The surface our binder covers is a run of beta strand flanked by loops and a short stretch of helix, where acidic side chains lie among aromatic and aliphatic ones. It belongs to an Immunity 22 family protein from Gammaproteobacteria.

Here is the target: MPERDYSEDENYYSQGFERDGVVSIWLELAKHQEESEDDALQDCCGVGYYNLDHQETNYLDEVAHLDQLFADISYSDSFSKPPISKAKSMGIESAYWVLAQFNFAYDPSRVKREPTNELVFIGFFSYSTTQSNFGLNKSNNSLD

And here is the starting design, a minibinder of 63 residues: MSRRIPPEELQAAMERVMERARARRAALGMEPLDLDDPEEVERFLRKYSPHYRRYYRRLRRAA

Predicted starting complex, target first:
């Protein structure tokens, strides 16, 4: 007999994590299983629903410096310094994989999952979709 | 696929991602993604949910 009524998970859509203008950041410190069918947020972080269109990831073939991991994440110029600084304060200078969930304010105290050492929640951070290298604040065209 | 994301939802999301890529590249005057180059497609999908790469690999194996 199942322990839960699968159709009665009333918190799946209503955990209260959706929040415009912030991005939640996780780091995986060691190489994860690419063959796994697990969902990092649902299976490891106790997340129910999340918008698939708002998730971005990055990884390299080996453990990499954090600035390399964040470089390809959308809007990272507007948000990546705070999570990198926070990760360093936690003793993390490199990682295998980053997961960014946009418009999402995860809170681990609101879920009933045991912590995992494989996927570390860094925090959620403000980001901007309007920051541009074309702006008048840039006086040097050679930055591109 | 007994997935936490319904198969029709995953397919629709994949179609949206690929259409956005096509439109953005066209707006920038770039060549479209080469759909006959699996390495190029996989590099593009690396940036998104792992569900997309898994789905793409399943489609390729079925072809």
């Amino acid at each position: 007999m199942p322990e839960r009524d699968y159709s009665e998970d009333e918190n799946y859509y209503s955990q209260g994590f959706e929040r415009d203008g912030v991005v939640s950041i996780w780091l995986e410190l060691a190489k994860h299983q690419e063959e796994s069918e697990d969902d990092a947020l649902q299976d490891c972080c106790g997340v129910g629903y999340y918008n698939l269109d708002h998730q971005e990831t990055n990884y390299l073939d080996e453990v990499a410096h954090l600035d390399q991991l964040f470089a390809d994440i959308s809007y990272s110029d507007s948000f990546s310094k705070p999570p990198i600084s926070k990760a360093k304060s936690m003793g993390i200078e490199s990682a295998y994989w980053v997961l960014a969930q946009f418009n999402f304010a995860y809170d681990p105290s609101r879920v009933k999952r045991e912590p995992t050492n494989e996927l570390v929640f860094i925090g959620f951070f403000s980001y901007s979709t309007t920051q541009s290298n074309f702006g008048l604040n840039k006086s040097n065209n050679s930055l591109d | 696929m007994s997935r936490r994301i319904p198969p029709e939802e995953l397919q629709a999301a994949m179609e949206r991602v690929m259409e956005r890529a096509r439109a953005r590249r066209a707006a920038l005057g770039m060549e479209p993604l080469d759909l006959d180059d699996p390495e190029e497609v996989e590099r593009f999908l690396r940036k998104y949910s792992p569900h997309y790469r898994r789905y793409y690999r399943r489609l390729r194996r079925a072809a």

The binder has three helices. At the outset, its Arg46 and Lys47 make backbone hydrogen bonds to Thr57 in the target's strand, its Ile5 and Tyr52 rest against target Leu52, and its Arg4 and Arg16 form salt bridges with target Asp43 and Asp53, respectively. Each variant is made from the best design so far, which we will call the incumbent, and compared with it. All structures and outcomes here are computed from models of the interface, and none is measured.

We begin with Arg4Thr, Ala13Lys and Arg46Ile, and predicted affinity falls steeply. In the incumbent, Arg4 pairs with target Asp43, Ala13 sits just within reach of target Leu52, and Arg46 lies against target Tyr59. The variant cannot be placed reliably on the target, so we have no new contacts to read and cannot single out a replacement.

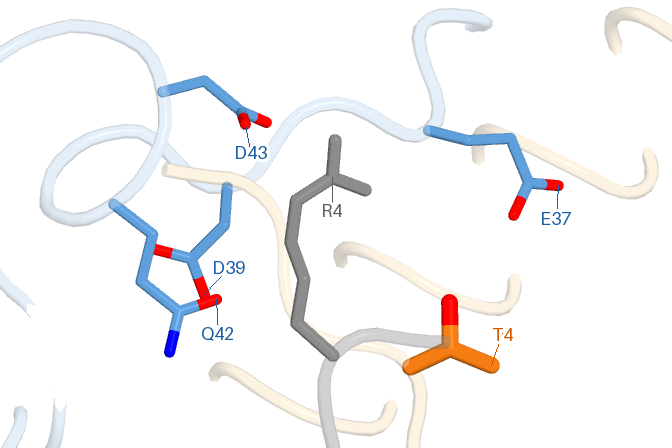
Arg4Thr, overlaid on the incumbent's pose, with the old side chain in gray, the new one in orange, and target Glu37, Asp39, Gln42 and Asp43 in blue. In every panel, a dashed line is a polar contact in that particular model; the text counts only contacts that most of the models share.

With Arg4Tyr and Arg53Gln, computed binding is essentially unchanged. The tyrosine gives up the salt bridge to target Asp43 and only grazes the target's N-terminal loop, while position 53 stays marginal. The binder shifts and its Arg3 meets target Asp39, which may compensate. We keep the starting design.

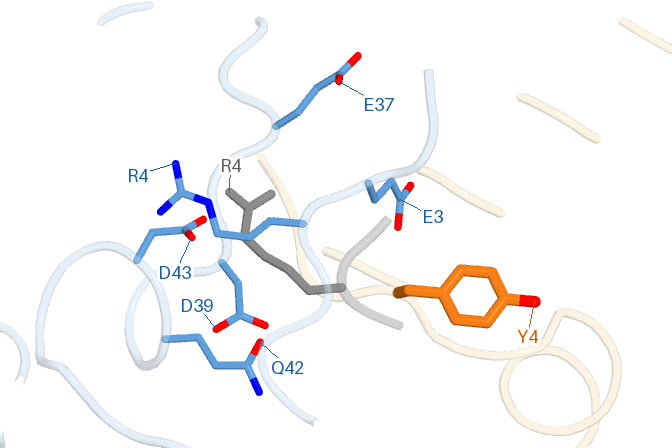
Arg4Tyr, with target Glu3, Arg4, Gln42 and Asp43.

The variant combining Ala13Arg, Lys47His and His51Arg is predicted to bind far worse. Lys47 normally leans on target Glu56 and His51 hydrogen-bonds to target Asp39, but now no dependable arrangement emerges. An arginine may be too bulky at position 13, though that is a guess among three simultaneous changes.

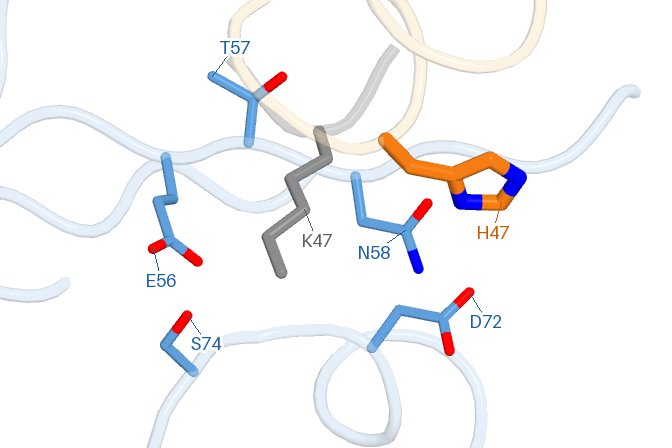
Lys47His, overlaid on the incumbent's pose, beside target Glu56, Thr57 and Asn58.

Next come Pro50Ser and Tyr52Phe, and predicted affinity rises. Proline lay against target Trp97, whereas serine offers a hydrogen bond to target Asp39. Phenylalanine keeps the contact with target Leu52, so the tyrosine hydroxyl appears dispensable. As the binder resettles, its Ser49 gains a hydrogen bond to target Tyr50, and its His51 loses the one to Asp39. We cannot divide the credit, and both replacements enter the incumbent.

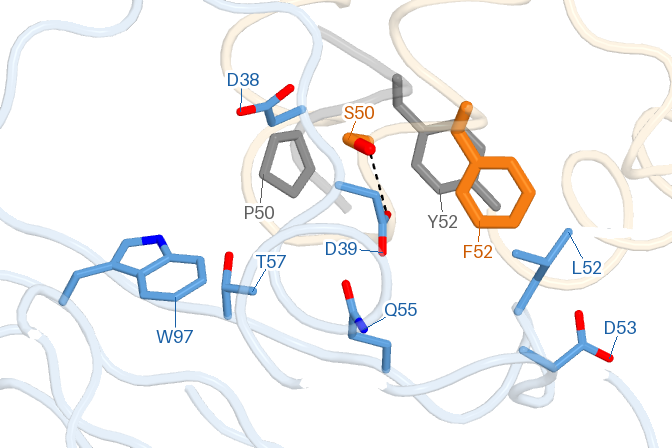
Pro50Ser and Tyr52Phe, with target Asp39, Leu52 and Trp97.

Tyr48His, on its own, leaves computed binding about where it was. The tyrosine's packing against target Glu56 gives way to a hydrogen bond from histidine to the backbone of target Gln55. It looks like an even trade, and Tyr48 stays.

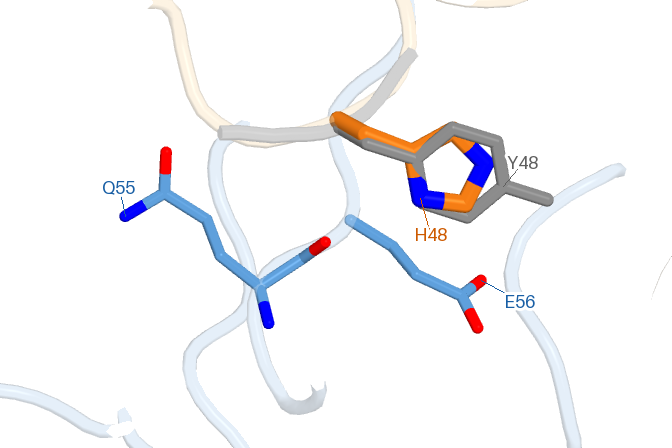
Tyr48His, beside target Gln55 and Glu56.

Now take Glu9Pro with Ala13Lys: computed binding goes down sharply. Both positions are in the binder's first helix, where Glu9 brushes target Tyr49 and Ala13 fits against target Leu52. The variant has no trustworthy placement. Proline could disturb the helix, and lysine could crowd a hydrophobic contact suited to a methyl group.

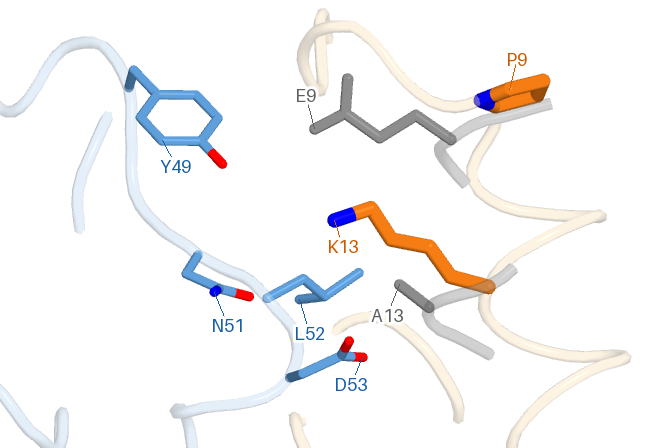
Ala13Lys and Glu9Pro, with target Tyr49, Leu52 and Asp53.

Leu10Ser, Tyr48Phe and Ser50Arg together bring a large fall in predicted affinity. Position 10 remains peripheral, while position 48 loses its hold on target Glu56. Arg50 reaches target His32 but abandons the serine's hydrogen bond to target Asp39, and binder His51 lets go of target Gln42. These losses seem to outweigh a regained salt bridge from binder Arg4 to target Asp43.

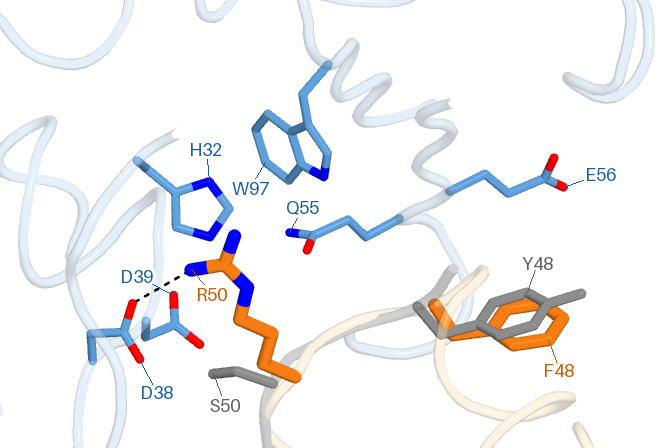
Ser50Arg and Tyr48Phe, with target His32, Asp39, Gln55 and Glu56.

The single replacement Ile5Tyr is predicted to bind better. In the binder's N-terminal loop, isoleucine touched target Leu52. Tyrosine keeps that contact, adds target Tyr49 and hydrogen-bonds to the backbone of target Tyr50, so a ring with a polar tip appears to suit this partly hydrophobic site. The binder also shifts, bringing its Arg4 into a salt bridge with target Glu3. We carry Tyr5 forward.

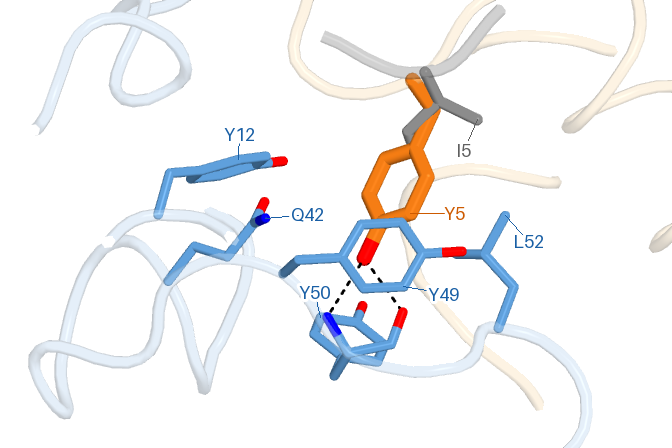
Ile5Tyr, with target Tyr49, Tyr50 and Leu52.

With Arg3Lys, Arg4Asn and Ala27Phe, computed binding goes up. Position 3 trades a backbone hydrogen bond to target Ser7 for packing against target Asp5. Asn4 lacks the arginine's salt bridges, but it hydrogen-bonds to target Glu3 and to the backbone of target Arg4, Tyr6 and Ser7, as a short amide is well equipped to do.

Along the first helix, Ala27 had no lasting partner, whereas Phe27 lies against target Asn133, Phe134 and Leu136. Binder Ala23 and Arg24 now meet Phe134 too. Either the hydrogen-bond network or this broader hydrophobic patch could account for the gain, and all three replacements join the incumbent.

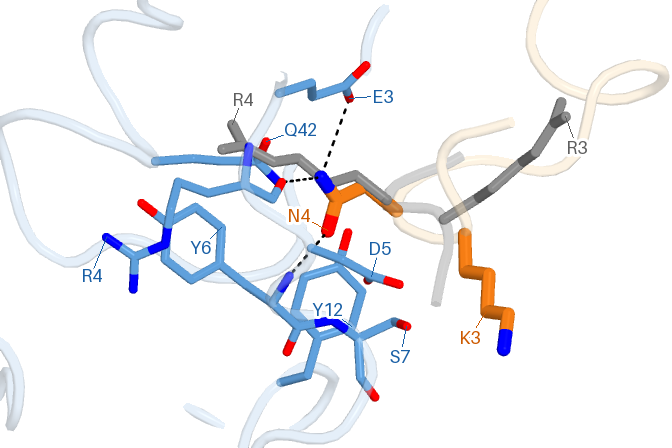
Arg4Asn and Arg3Lys, with target Glu3, Arg4, Asp5, Tyr6, Ser7 and Tyr12.

For Lys3Leu, Ala13Asn and Arg24Ala, predicted affinity falls a long way. Leu3 scarcely reaches target Asp5, although Asn13 still touches target Leu52. Arg24 lay across target Phe134 and Leu136, and alanine reaches neither, while binder Ala23 also loses Phe134. The arginine's long chain may matter as a packing surface, but this variant does not isolate it.

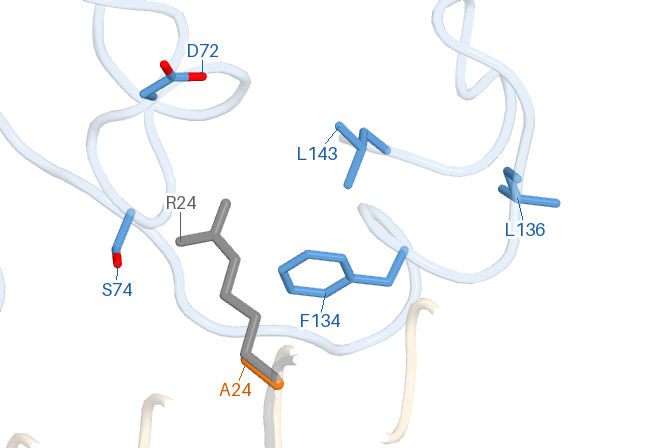
Arg24Ala, with target Asp72, Phe134 and Leu136.

Pair Asn4Arg with His51Thr, and the design is predicted to bind worse. Arginine recovers salt bridges with target Glu3 and Asp43 but loses the bonds to the backbone of target Tyr6 and Ser7. Threonine stays against target Leu52, bonding to target Asp39 where histidine held Glu3 and Gln42. Even on an acidic surface, added salt bridges need not mean a predicted gain.

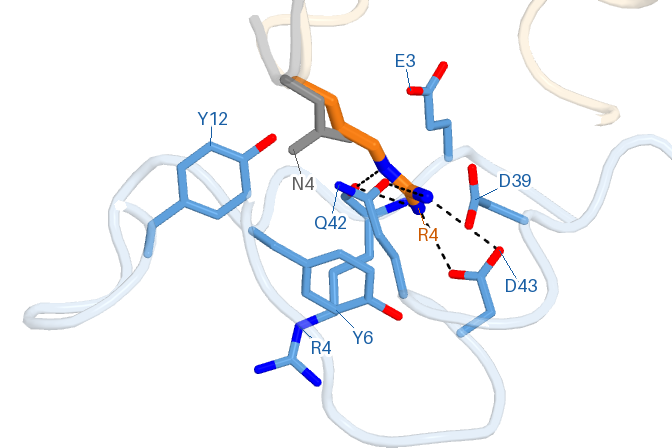
Asn4Arg, with target Glu3, Tyr6, Gln42 and Asp43.

Glu9Leu alone sends computed binding far down. In this incumbent, the glutamate both lies against target Tyr49 and hydrogen-bonds to it. Leucine cannot make that side-chain bond, and the variant finds no convincing position. The carboxylate probably matters, although we cannot see how the interface responds.

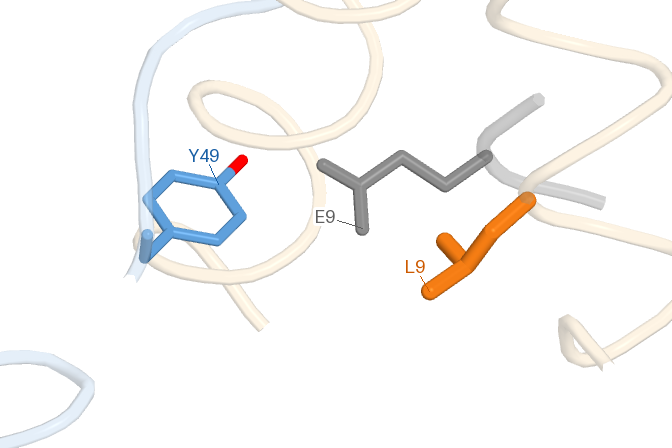
Glu9Leu, overlaid on the incumbent's pose, beside target Tyr49.

A variant carrying Asn4Lys and His51Gly is predicted to bind much worse. Lysine keeps the backbone bond to target Tyr12 and touches target Gln42, but the asparagine's other hydrogen bonds vanish. Glycine leaves nothing where histidine engaged target Glu3, Gln42 and Leu52, and it may loosen the third helix as well. The binder shifts, perhaps because two of its holds on Glu3 go at once.

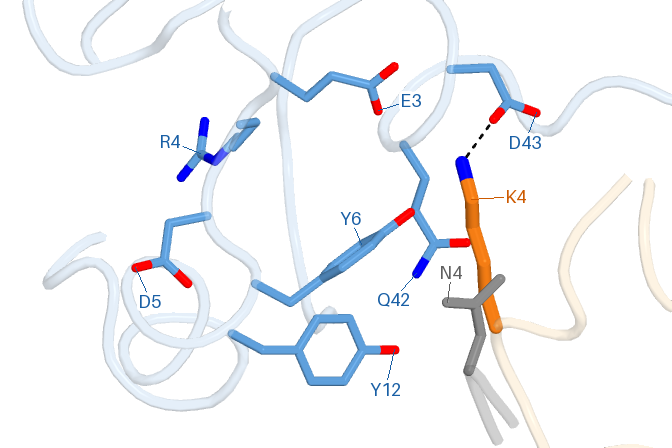
Asn4Lys, with target Glu3, Tyr12, Gln42 and Asp43.

When Asn4Gly, Leu28Glu and Lys47Arg come together, predicted affinity falls. Glycine retains only the backbone bond to target Tyr12, and the charged Glu28 loses leucine's hydrophobic contact with target Leu136. Arg47 preserves the hydrogen bonds to the strand and adds a salt bridge with target Asp72, apparently too little to make up the difference.

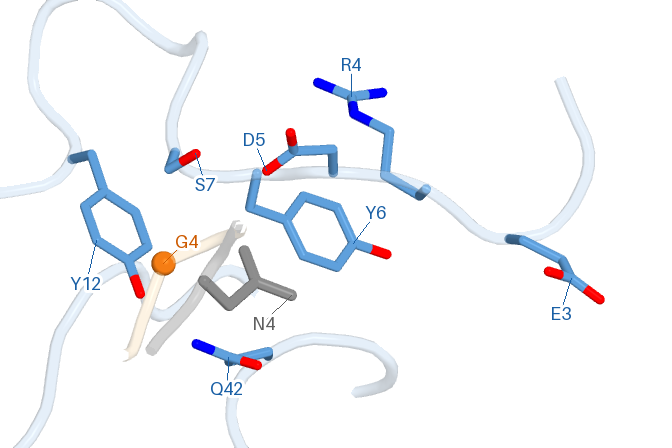
Asn4Gly, with target Glu3, Tyr6, Ser7 and Tyr12.

With Arg53Glu, in the third helix, computed binding goes down drastically. The contacts do not explain this, since Arg53 has no stable partner on the target and the variant's placement is uncertain. Reversing the charge might repel the acidic surface nearby, or it might unsettle the binder itself.

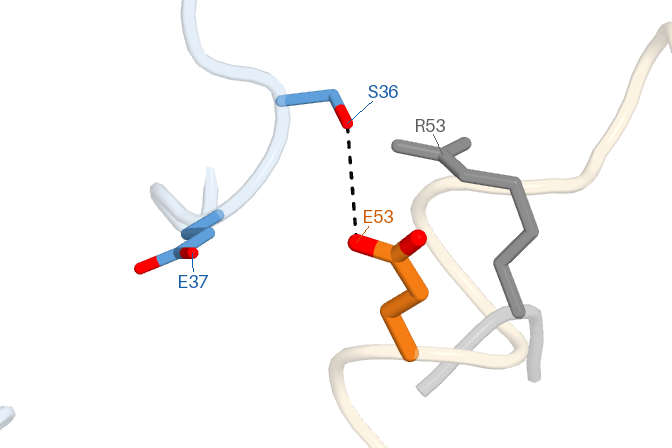
Arg53Glu, with target Ser36 and Glu37.

Asn4Lys by itself is predicted to bind worse. The hydrogen bonds to the target's N-terminal loop disappear, leaving a faint contact with target Tyr12, and farther off, binder Ala23 and Phe27 lose some packing. With only one change, we can say that the predictions prefer asparagine to lysine here, plausibly because an amide both donates and accepts hydrogen bonds.

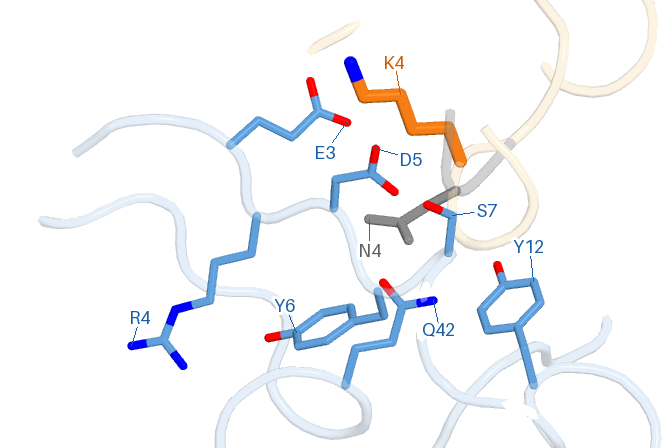
Asn4Lys, with target Glu3, Arg4, Tyr6, Ser7 and Tyr12.

The best design overall therefore carries Arg3Lys, Arg4Asn, Ile5Tyr, Ala27Phe, Pro50Ser and Tyr52Phe. It is predicted to bind far better than the starting design, and its interface is modelled with confidence.

Here is its sequence: MSKNYPPEELQAAMERVMERARARRAFLGMEPLDLDDPEEVERFLRKYSSHFRRYYRRLRRAA

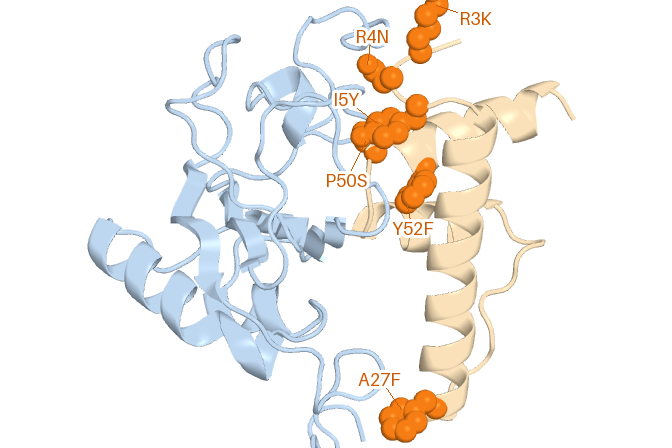
The whole final complex, with the target in pale blue, the binder in pale orange, and side chains that differ from the start as orange spheres.

So what does this target want from a binder? Around target Tyr49 and Leu52, the predictions favor tyrosine at binder position 5 and glutamate at 9, each supported by a single replacement. Against the target's N-terminal loop, they favor a compact hydrogen-bonding side chain, asparagine, at position 4.

On evidence from combined replacements, they also favor a small alanine at 13 and an aromatic ring at 52 against target Leu52, serine at 50 for target Asp39, and histidine at 51 for target Glu3 and Gln42. Target Phe134 and Leu136 appear to want the broad packing surface of binder Arg24, Phe27 and Leu28. The best design also holds target Thr57 through the backbone of positions 46 and 47, and meets the target's carboxylates with arginines at 16, 20, 54 and 57, though those four are never varied.

The predictions argue against lysine at 4, leucine at 9 and a negative charge at 53, and less directly against enlarging 13 or 50 or stripping the side chain from 24 or 51. Acidic as this surface is, they favor well-placed hydrogen bonds and close packing over simply adding positive charge.